Target, anthranilate synthase component II from Bacteroidales: MQAIGEAFGAKLLNLTQVHHGVCSDIRILMRDEPLFADLYPAFRAGRYHSWVVSRQDFPDCLEVTAEDYEEGQVMALRHRQYDVRGVQFHPESILTPSGKTIIANWLK

Starting design, a 63-residue minibinder: QDWAERAGILEFSPEEYEALESSSDPELRRLALRVRRRNYERFGIETEEELIEVLREMGREAQ

The predicted pose of the binder on its target:
């Protein structure tokens, strides 16, 4: 997710609190997002990060596709024109039960 | 323009790829390899560093 943000002009923020093995409720913002097919409106995910993509001056060419319920941090984004997607949560984690579903949805 | 036809990227960090590929769940391991292959084969690249450069080129073209 961070490499996509930087490539297309998003700002990154270093969090003062690092999320190490935090399980969060993730809200799906885009009902038509294929990555999250059959998961609307929400899923749980593990987070292991100290950086986030900032919403400040967020590039028009990107859109947020998921956020955490508690803080509203960007958890997934996509390019509006290109088929380019990134996630901030860890689909491999045991804290992300839907991780296989998410990866399989993209591969379809 | 060419990027719109070649797009099909799901970007993970190197740490996430390593965790997926070393997962105790064999299905996660297989899925991770398929994601990496799709990302790399589409652009004729072999490394994550090259994929990051593809993304940077896309960003330059969009400006």
């Amino acid at each position: 997710m961070q490499a996509i943000g930087e490539a297309f002009g998003a700002k990154l923020l270093n969090l003062t609190q690092v999320h190490h093995g935090v399980c969060s409720d993730i809200r799906i913002l885009m009902r038509d997002e294929p990555l999250f097919a059959d998961l609307y409106p929400a899923f749980r995910a593990g987070r292991y990060h100290s950086w986030v993509v900032s919403r400040q001056d967020f590039p028009d060419c990107l859109e947020v596709t998921a956020e955490d319920y508690e803080e509203g941090q960007v958890m997934a984004l996509r390019h509006r024109q290109y088929d380019v997607r990134g996630v901030q949560f860890h689909p491999e984690s045991i804290l992300t039960p839907s991780g296989k579903t998410i990866i399989a949805n993209w591969l379809k | 323009q060419d990027w719109a036809e070649r797009a099909g990227i799901l970007e993970f960090s190197p740490e996430e790829y390593e965790a997926l590929e070393s997962s105790s769940d064999p299905e996660l391991r297989r899925l991770a390899l398929r994601v990496r292959r799709r990302n790399y084969e589409r652009f004729g690249i072999e490394t994550e560093e090259e994929l990051i450069e593809v993304l940077r080129e896309m960003g330059r073209e969009a400006q």

The binder's opening loop pairs with the target's strand around Arg85. Its first helix lies by target His90 and Glu92, its second against the helix carrying Lys100 to Leu107, and its third near Ile4 and Phe8. All structures and binding outcomes here come from a model, not from measurement.

What does Ile52→Thr do in the binder's third helix? Predicted affinity stays about the same. Both side chains only graze target Ala3, so little depends on the choice. The starting design is kept.

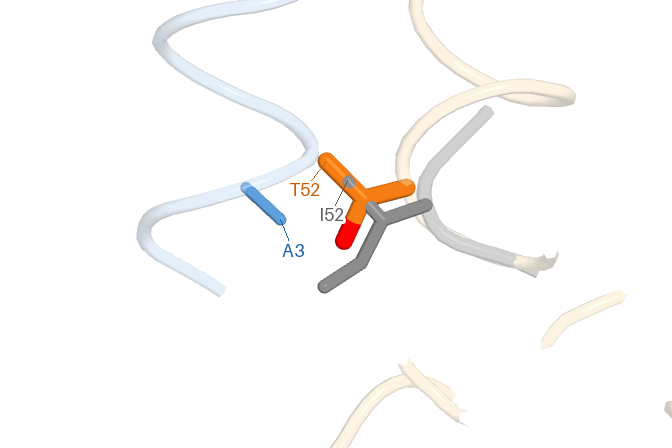
Ile52→Thr beside target Ala3, with the old side chain gray, the new one orange and target residues blue. These views use one predicted model apiece and draw its polar contacts as dashes; the text follows the consensus of the predictions, so the two can differ.

What about Glu27→Leu in the second helix with Gly59→Val in the third? This mutant is less likely to bind, by the model, and is set aside. It has no reliable pose, so explanations are tentative. Leucine cannot keep the glutamate's salt bridge to target Lys100, and valine may crowd target Ala7 and Phe8.

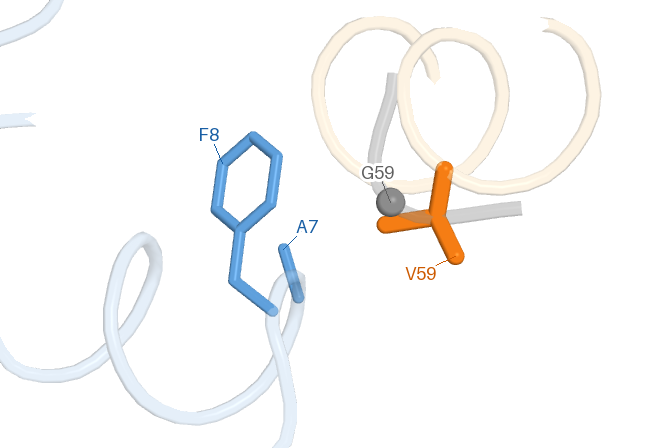
Gly59→Val near target Ala7 and Phe8, overlaid on the earlier pose.

How do Leu20→Ala and Arg38→Leu fare in the first two helices? Predicted binding hardly moves, and neither is kept. Ala20 loses the packing against target Glu92 and Ile103. Leu38 still rests on target Trp106 but gives up backbone hydrogen bonds to it and Leu107. These contacts seem dispensable here.

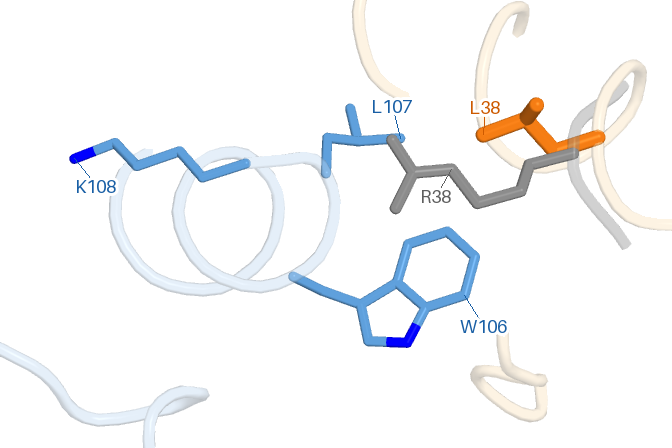
Arg38→Leu with target Trp106, Leu107 and Lys108.

What happens with Glu11→Ala in the opening loop and Glu16→Phe in the first helix? The expected effect is negligible, so the starting design stays. Ala11 loses a hydrogen bond to target Met1 but preserves the backbone pairing with Arg85. Phe16 trades contact with target His90 for packing on Glu92.

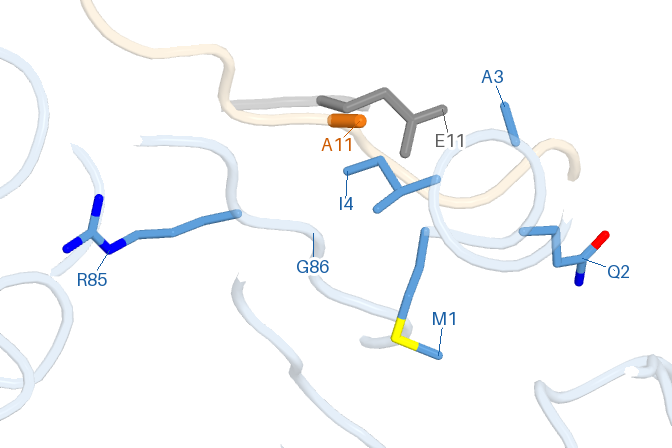
Glu11→Ala with target Met1, Ile4 and Arg85.

And Glu16→Gln together with Ile52→Thr? The pair is predicted to strengthen binding greatly and becomes the best design so far. Glutamine removes a negative charge near target Glu92, and its amide can donate hydrogen bonds: it now bonds to the backbone of target Val87 and Phe89 while still touching His90. Thr52 makes no lasting contact and changed little alone, so Gln16 probably accounts for the gain.

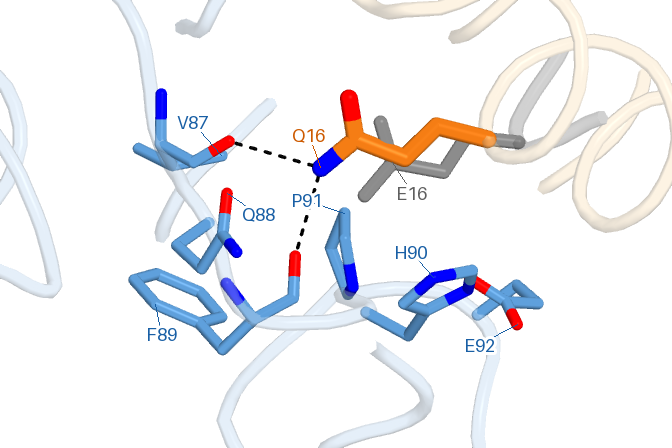
Glu16→Gln with target Val87, Phe89, His90 and Glu92.

What follows from Leu28→Met in the second helix and Glu49→Ala in the third? Predicted affinity increases, and both mutations are carried forward. The longer, flexible methionine keeps leucine's contacts with target Glu92 and Lys100 and also reaches Pro91. Position 49 has no stable target contact in either form, though its own effect cannot be separated.

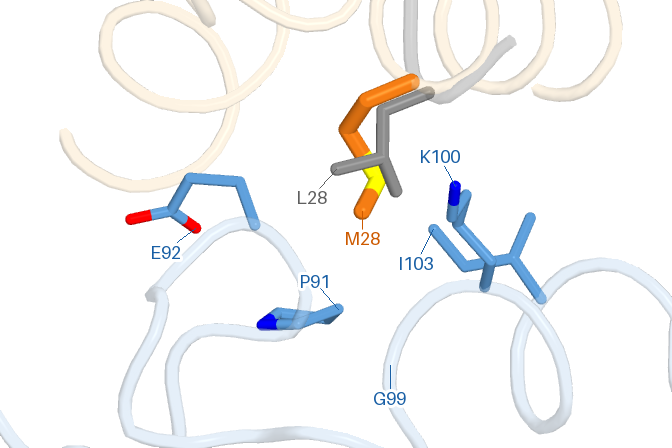
Leu28→Met with target Pro91, Glu92 and Lys100.

How does Arg34→Asn affect the second helix? It is expected to hurt binding and is dropped. Both residues lie against target Leu107, so the contacts leave this unexplained. Asparagine's poorer helix-forming tendency may contribute.

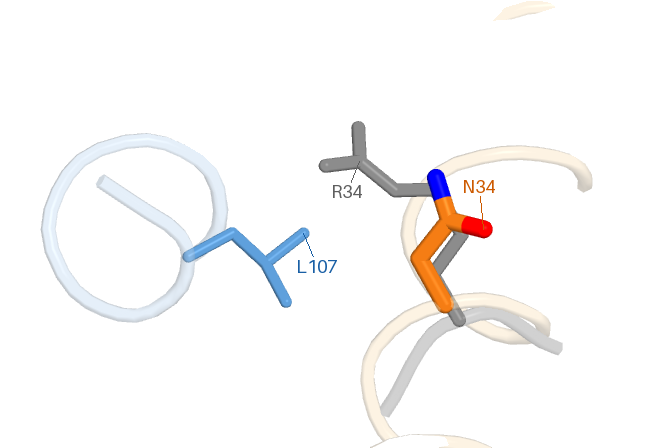
Arg34→Asn beside target Leu107.

What does Met28→Asp bring to the same helix? The mutant is far less likely to bind, by the model, so methionine stays. Aspartate forms a salt bridge with target Lys100, but the packing on Pro91, Glu92 and Lys100 disappears, as does binder Glu27's bridge. A short, charged side chain seems a poor substitute for nonpolar bulk here.

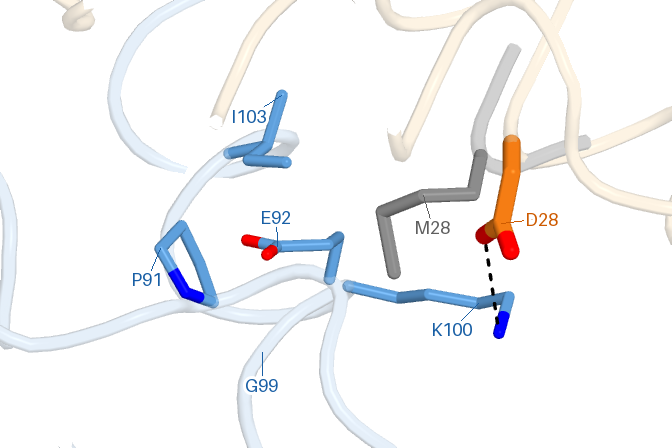
Met28→Asp with target Pro91, Glu92 and Lys100.

What about Gly8→His in the opening loop? It is predicted to strengthen binding and joins the best design so far. Glycine only brushes target Asp83 and Trp106, whereas histidine packs against Asp83 and hydrogen-bonds to it. The polar ring probably supplies a partner for that acidic residue.

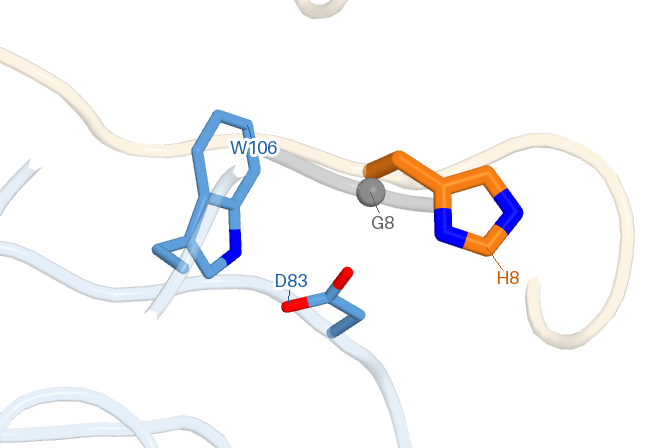
Gly8→His with target Asp83 and Trp106.

How do Leu55→Gly and Arg56→Tyr fare in the third helix? Predicted affinity decreases sharply, and both are discarded. The model cannot place this mutant with confidence. Glycine removes the side chain that covered target Ala3 and Ile4 and may loosen the helix. Arg56 only skimmed target Ala7, but the tyrosine could share the blame.

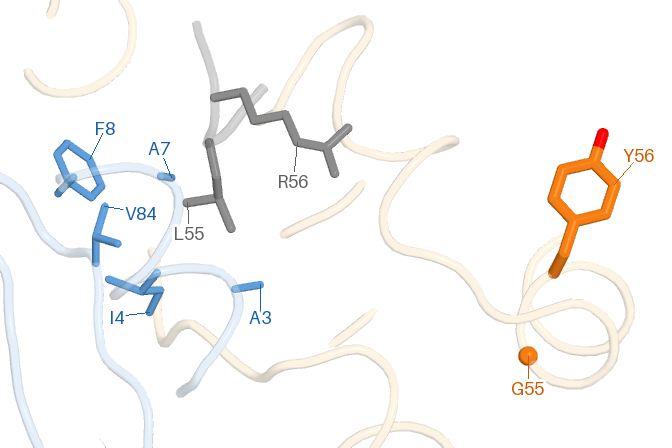
Leu55→Gly and Arg56→Tyr near target Ala3, Ile4 and Ala7, overlaid on the earlier pose.

What happens with Trp3→Leu and Leu10→Trp in the opening loop? They are expected to hurt binding badly and are not kept. Leu3 loses contact with target Tyr82. Trp10 reaches further, to target Val87, Pro91, Ile102 and Ile103, but binder Glu11's backbone bond to Arg85 and Gln16's bond to Val87 vanish. The large ring may push the loop out of position, although neither mutation is tested alone.

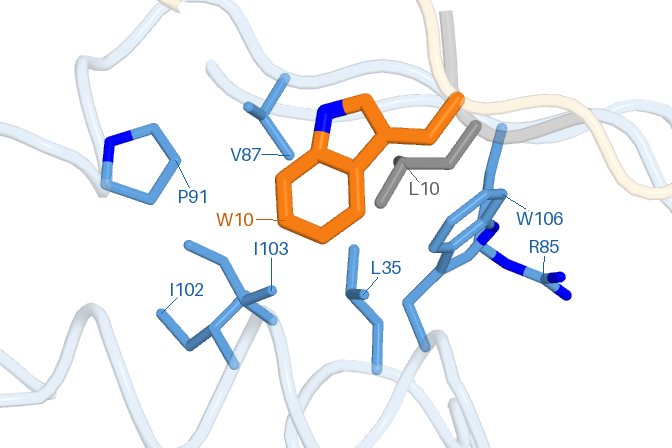
Leu10→Trp with target Leu35, Val87, Ile103 and Trp106.

What about Asp25→Glu just before the second helix and Leu31→Pro within it? This pair is predicted to weaken binding greatly, so it is left behind. Glu25 retains the salt bridge to target Lys100, though not the packing. Leu31 sat against target Lys100, Ile103 and Ala104, while proline makes only glancing contact. Since proline also disrupts helices, it is the likelier cause.

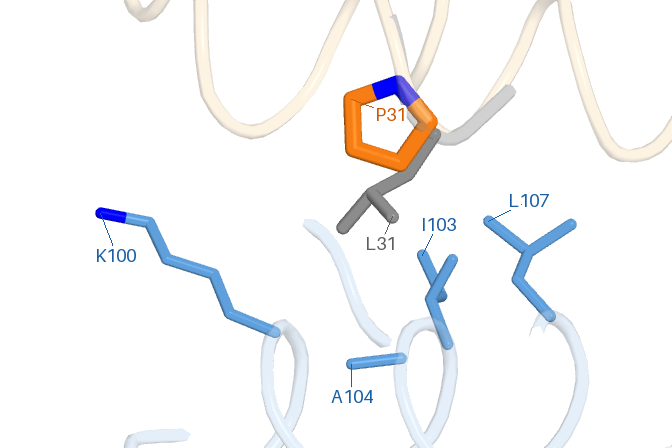
Leu31→Pro with target Lys100, Ile103, Ala104 and Leu107.

How does Leu20→Lys play out in the first helix? Predicted affinity decreases steeply, and leucine stays. Lysine keeps the contact with target Glu92, adds a salt bridge to it and touches Pro91 and Ile103. Those gains do not explain the drop. Alanine was tolerated in an earlier pair, so the cost may lie in bringing a charge against nonpolar residues.

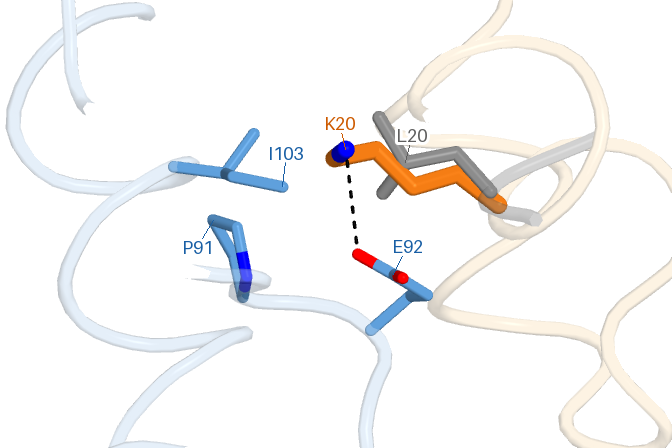
Leu20→Lys with target Pro91, Glu92 and Ile103.

What does Leu55→Tyr do in the third helix? The model rates this mutant less likely to bind, and it is passed over. Tyrosine covers target Ala3 and Ile4 as leucine does, while binder Glu11 loses contact with Ala3. The ring may simply fit less well.

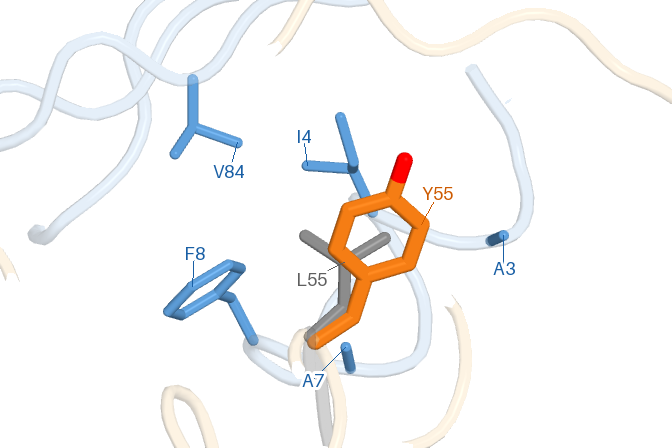
Leu55→Tyr with target Ala3, Ile4 and Phe8.

And Glu11→Ala in the loop with Met58→Ala in the third helix? Together they are expected to hurt binding severely and are dropped. Ala11 again loses the bond to target Met1. Ala58 keeps target Phe8 but no longer reaches Tyr82 or Val84, and binder Leu55 comes away from Ala3 and Ile4. Ala11 was tolerated in another pair, which points toward the missing methionine without proving it.

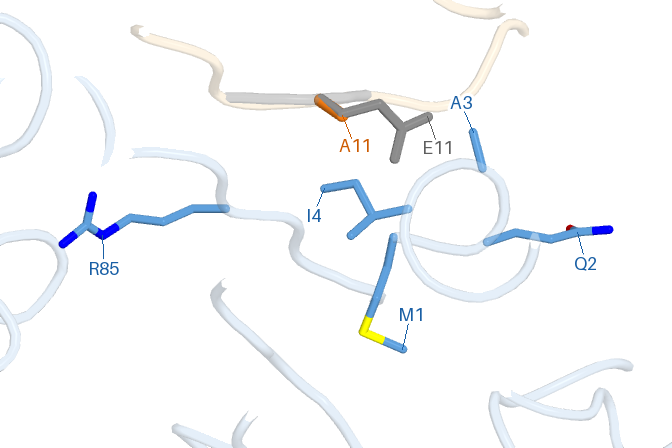
Glu11→Ala with target Met1, Ala3, Ile4 and Arg85.

What results from Glu11→Ile in the loop and Met28→Lys in the second helix? Binding is predicted to weaken a great deal, so neither is adopted. Ile11 keeps target Ile4 and the Arg85 pairing but loses Met1 and Ala3. Lys28 replaces packing on target Glu92 with a hydrogen bond to its backbone and puts a positive charge beside Lys100. As with aspartate, charge may be unwelcome here, though Ile11 could contribute.

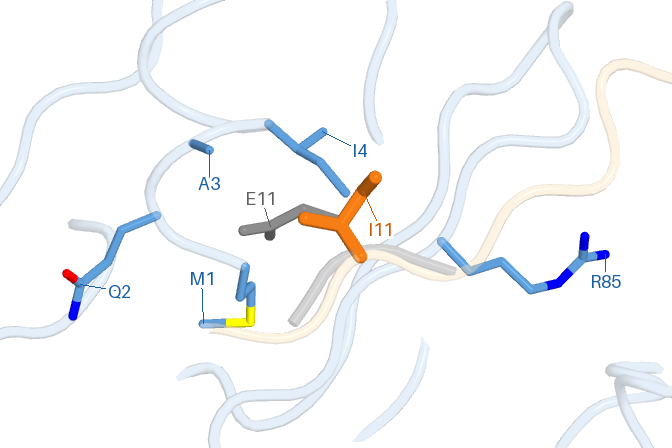
Glu11→Ile with target Met1, Ala3, Ile4 and Arg85.

What does Leu10→Ile do in the opening loop? Predicted affinity decreases, so leucine is retained. Isoleucine touches the same target residues, Leu35, Arg85 and Trp106, but binder Phe12 loses Ile103 and Met58 loses Tyr82. Branching closer to the backbone may shift the loop and its neighbours.

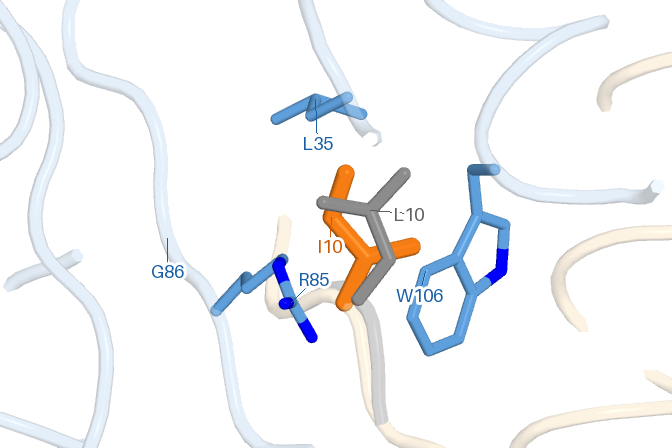
Leu10→Ile with target Leu35, Arg85 and Trp106.

The best design overall carries Gly8→His, Glu16→Gln, Leu28→Met, Glu49→Ala and Ile52→Thr. It has a confidently modelled interface and is far more likely to bind than the starting design, by the model.

Final sequence: QDWAERAHILEFSPEQYEALESSSDPEMRRLALRVRRRNYERFGIETEAELTEVLREMGREAQ

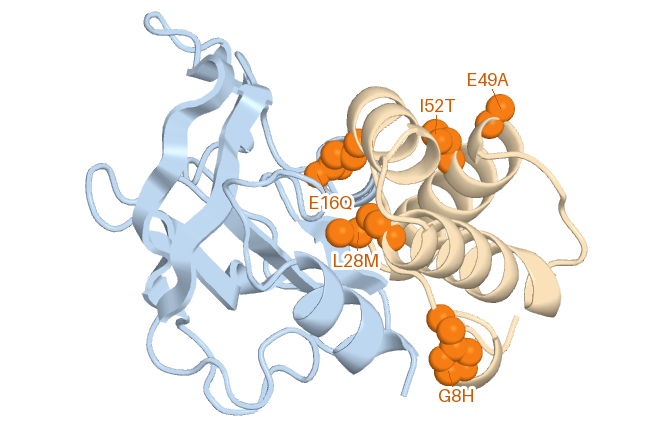
The final complex, with the target pale blue, the binder pale orange and the changed side chains as orange spheres.

For this target, the predictions favor a loop whose backbone, at binder positions 9 and 11, pairs with target Asp83 and Arg85. Leucine suits position 10, and histidine at 8 offers Asp83 a hydrogen bond. At 16 they favor neutral glutamine, bonding to the target backbone at Val87 and Phe89.

They also favor nonpolar packing from binder Met28 and Leu31 around target Lys100, and from Leu55 and Met58 over Ile4 and Phe8, though much of this evidence comes from paired mutations. Acidic residues at 25 and 27 complement Lys100, and arginine is preferred to asparagine at 34. The predictions argue against charge at 20 or 28, proline at 31, large rings at 10 or 55, and shrinking 55 or 58. An added salt bridge or extra contacts need not improve predicted binding.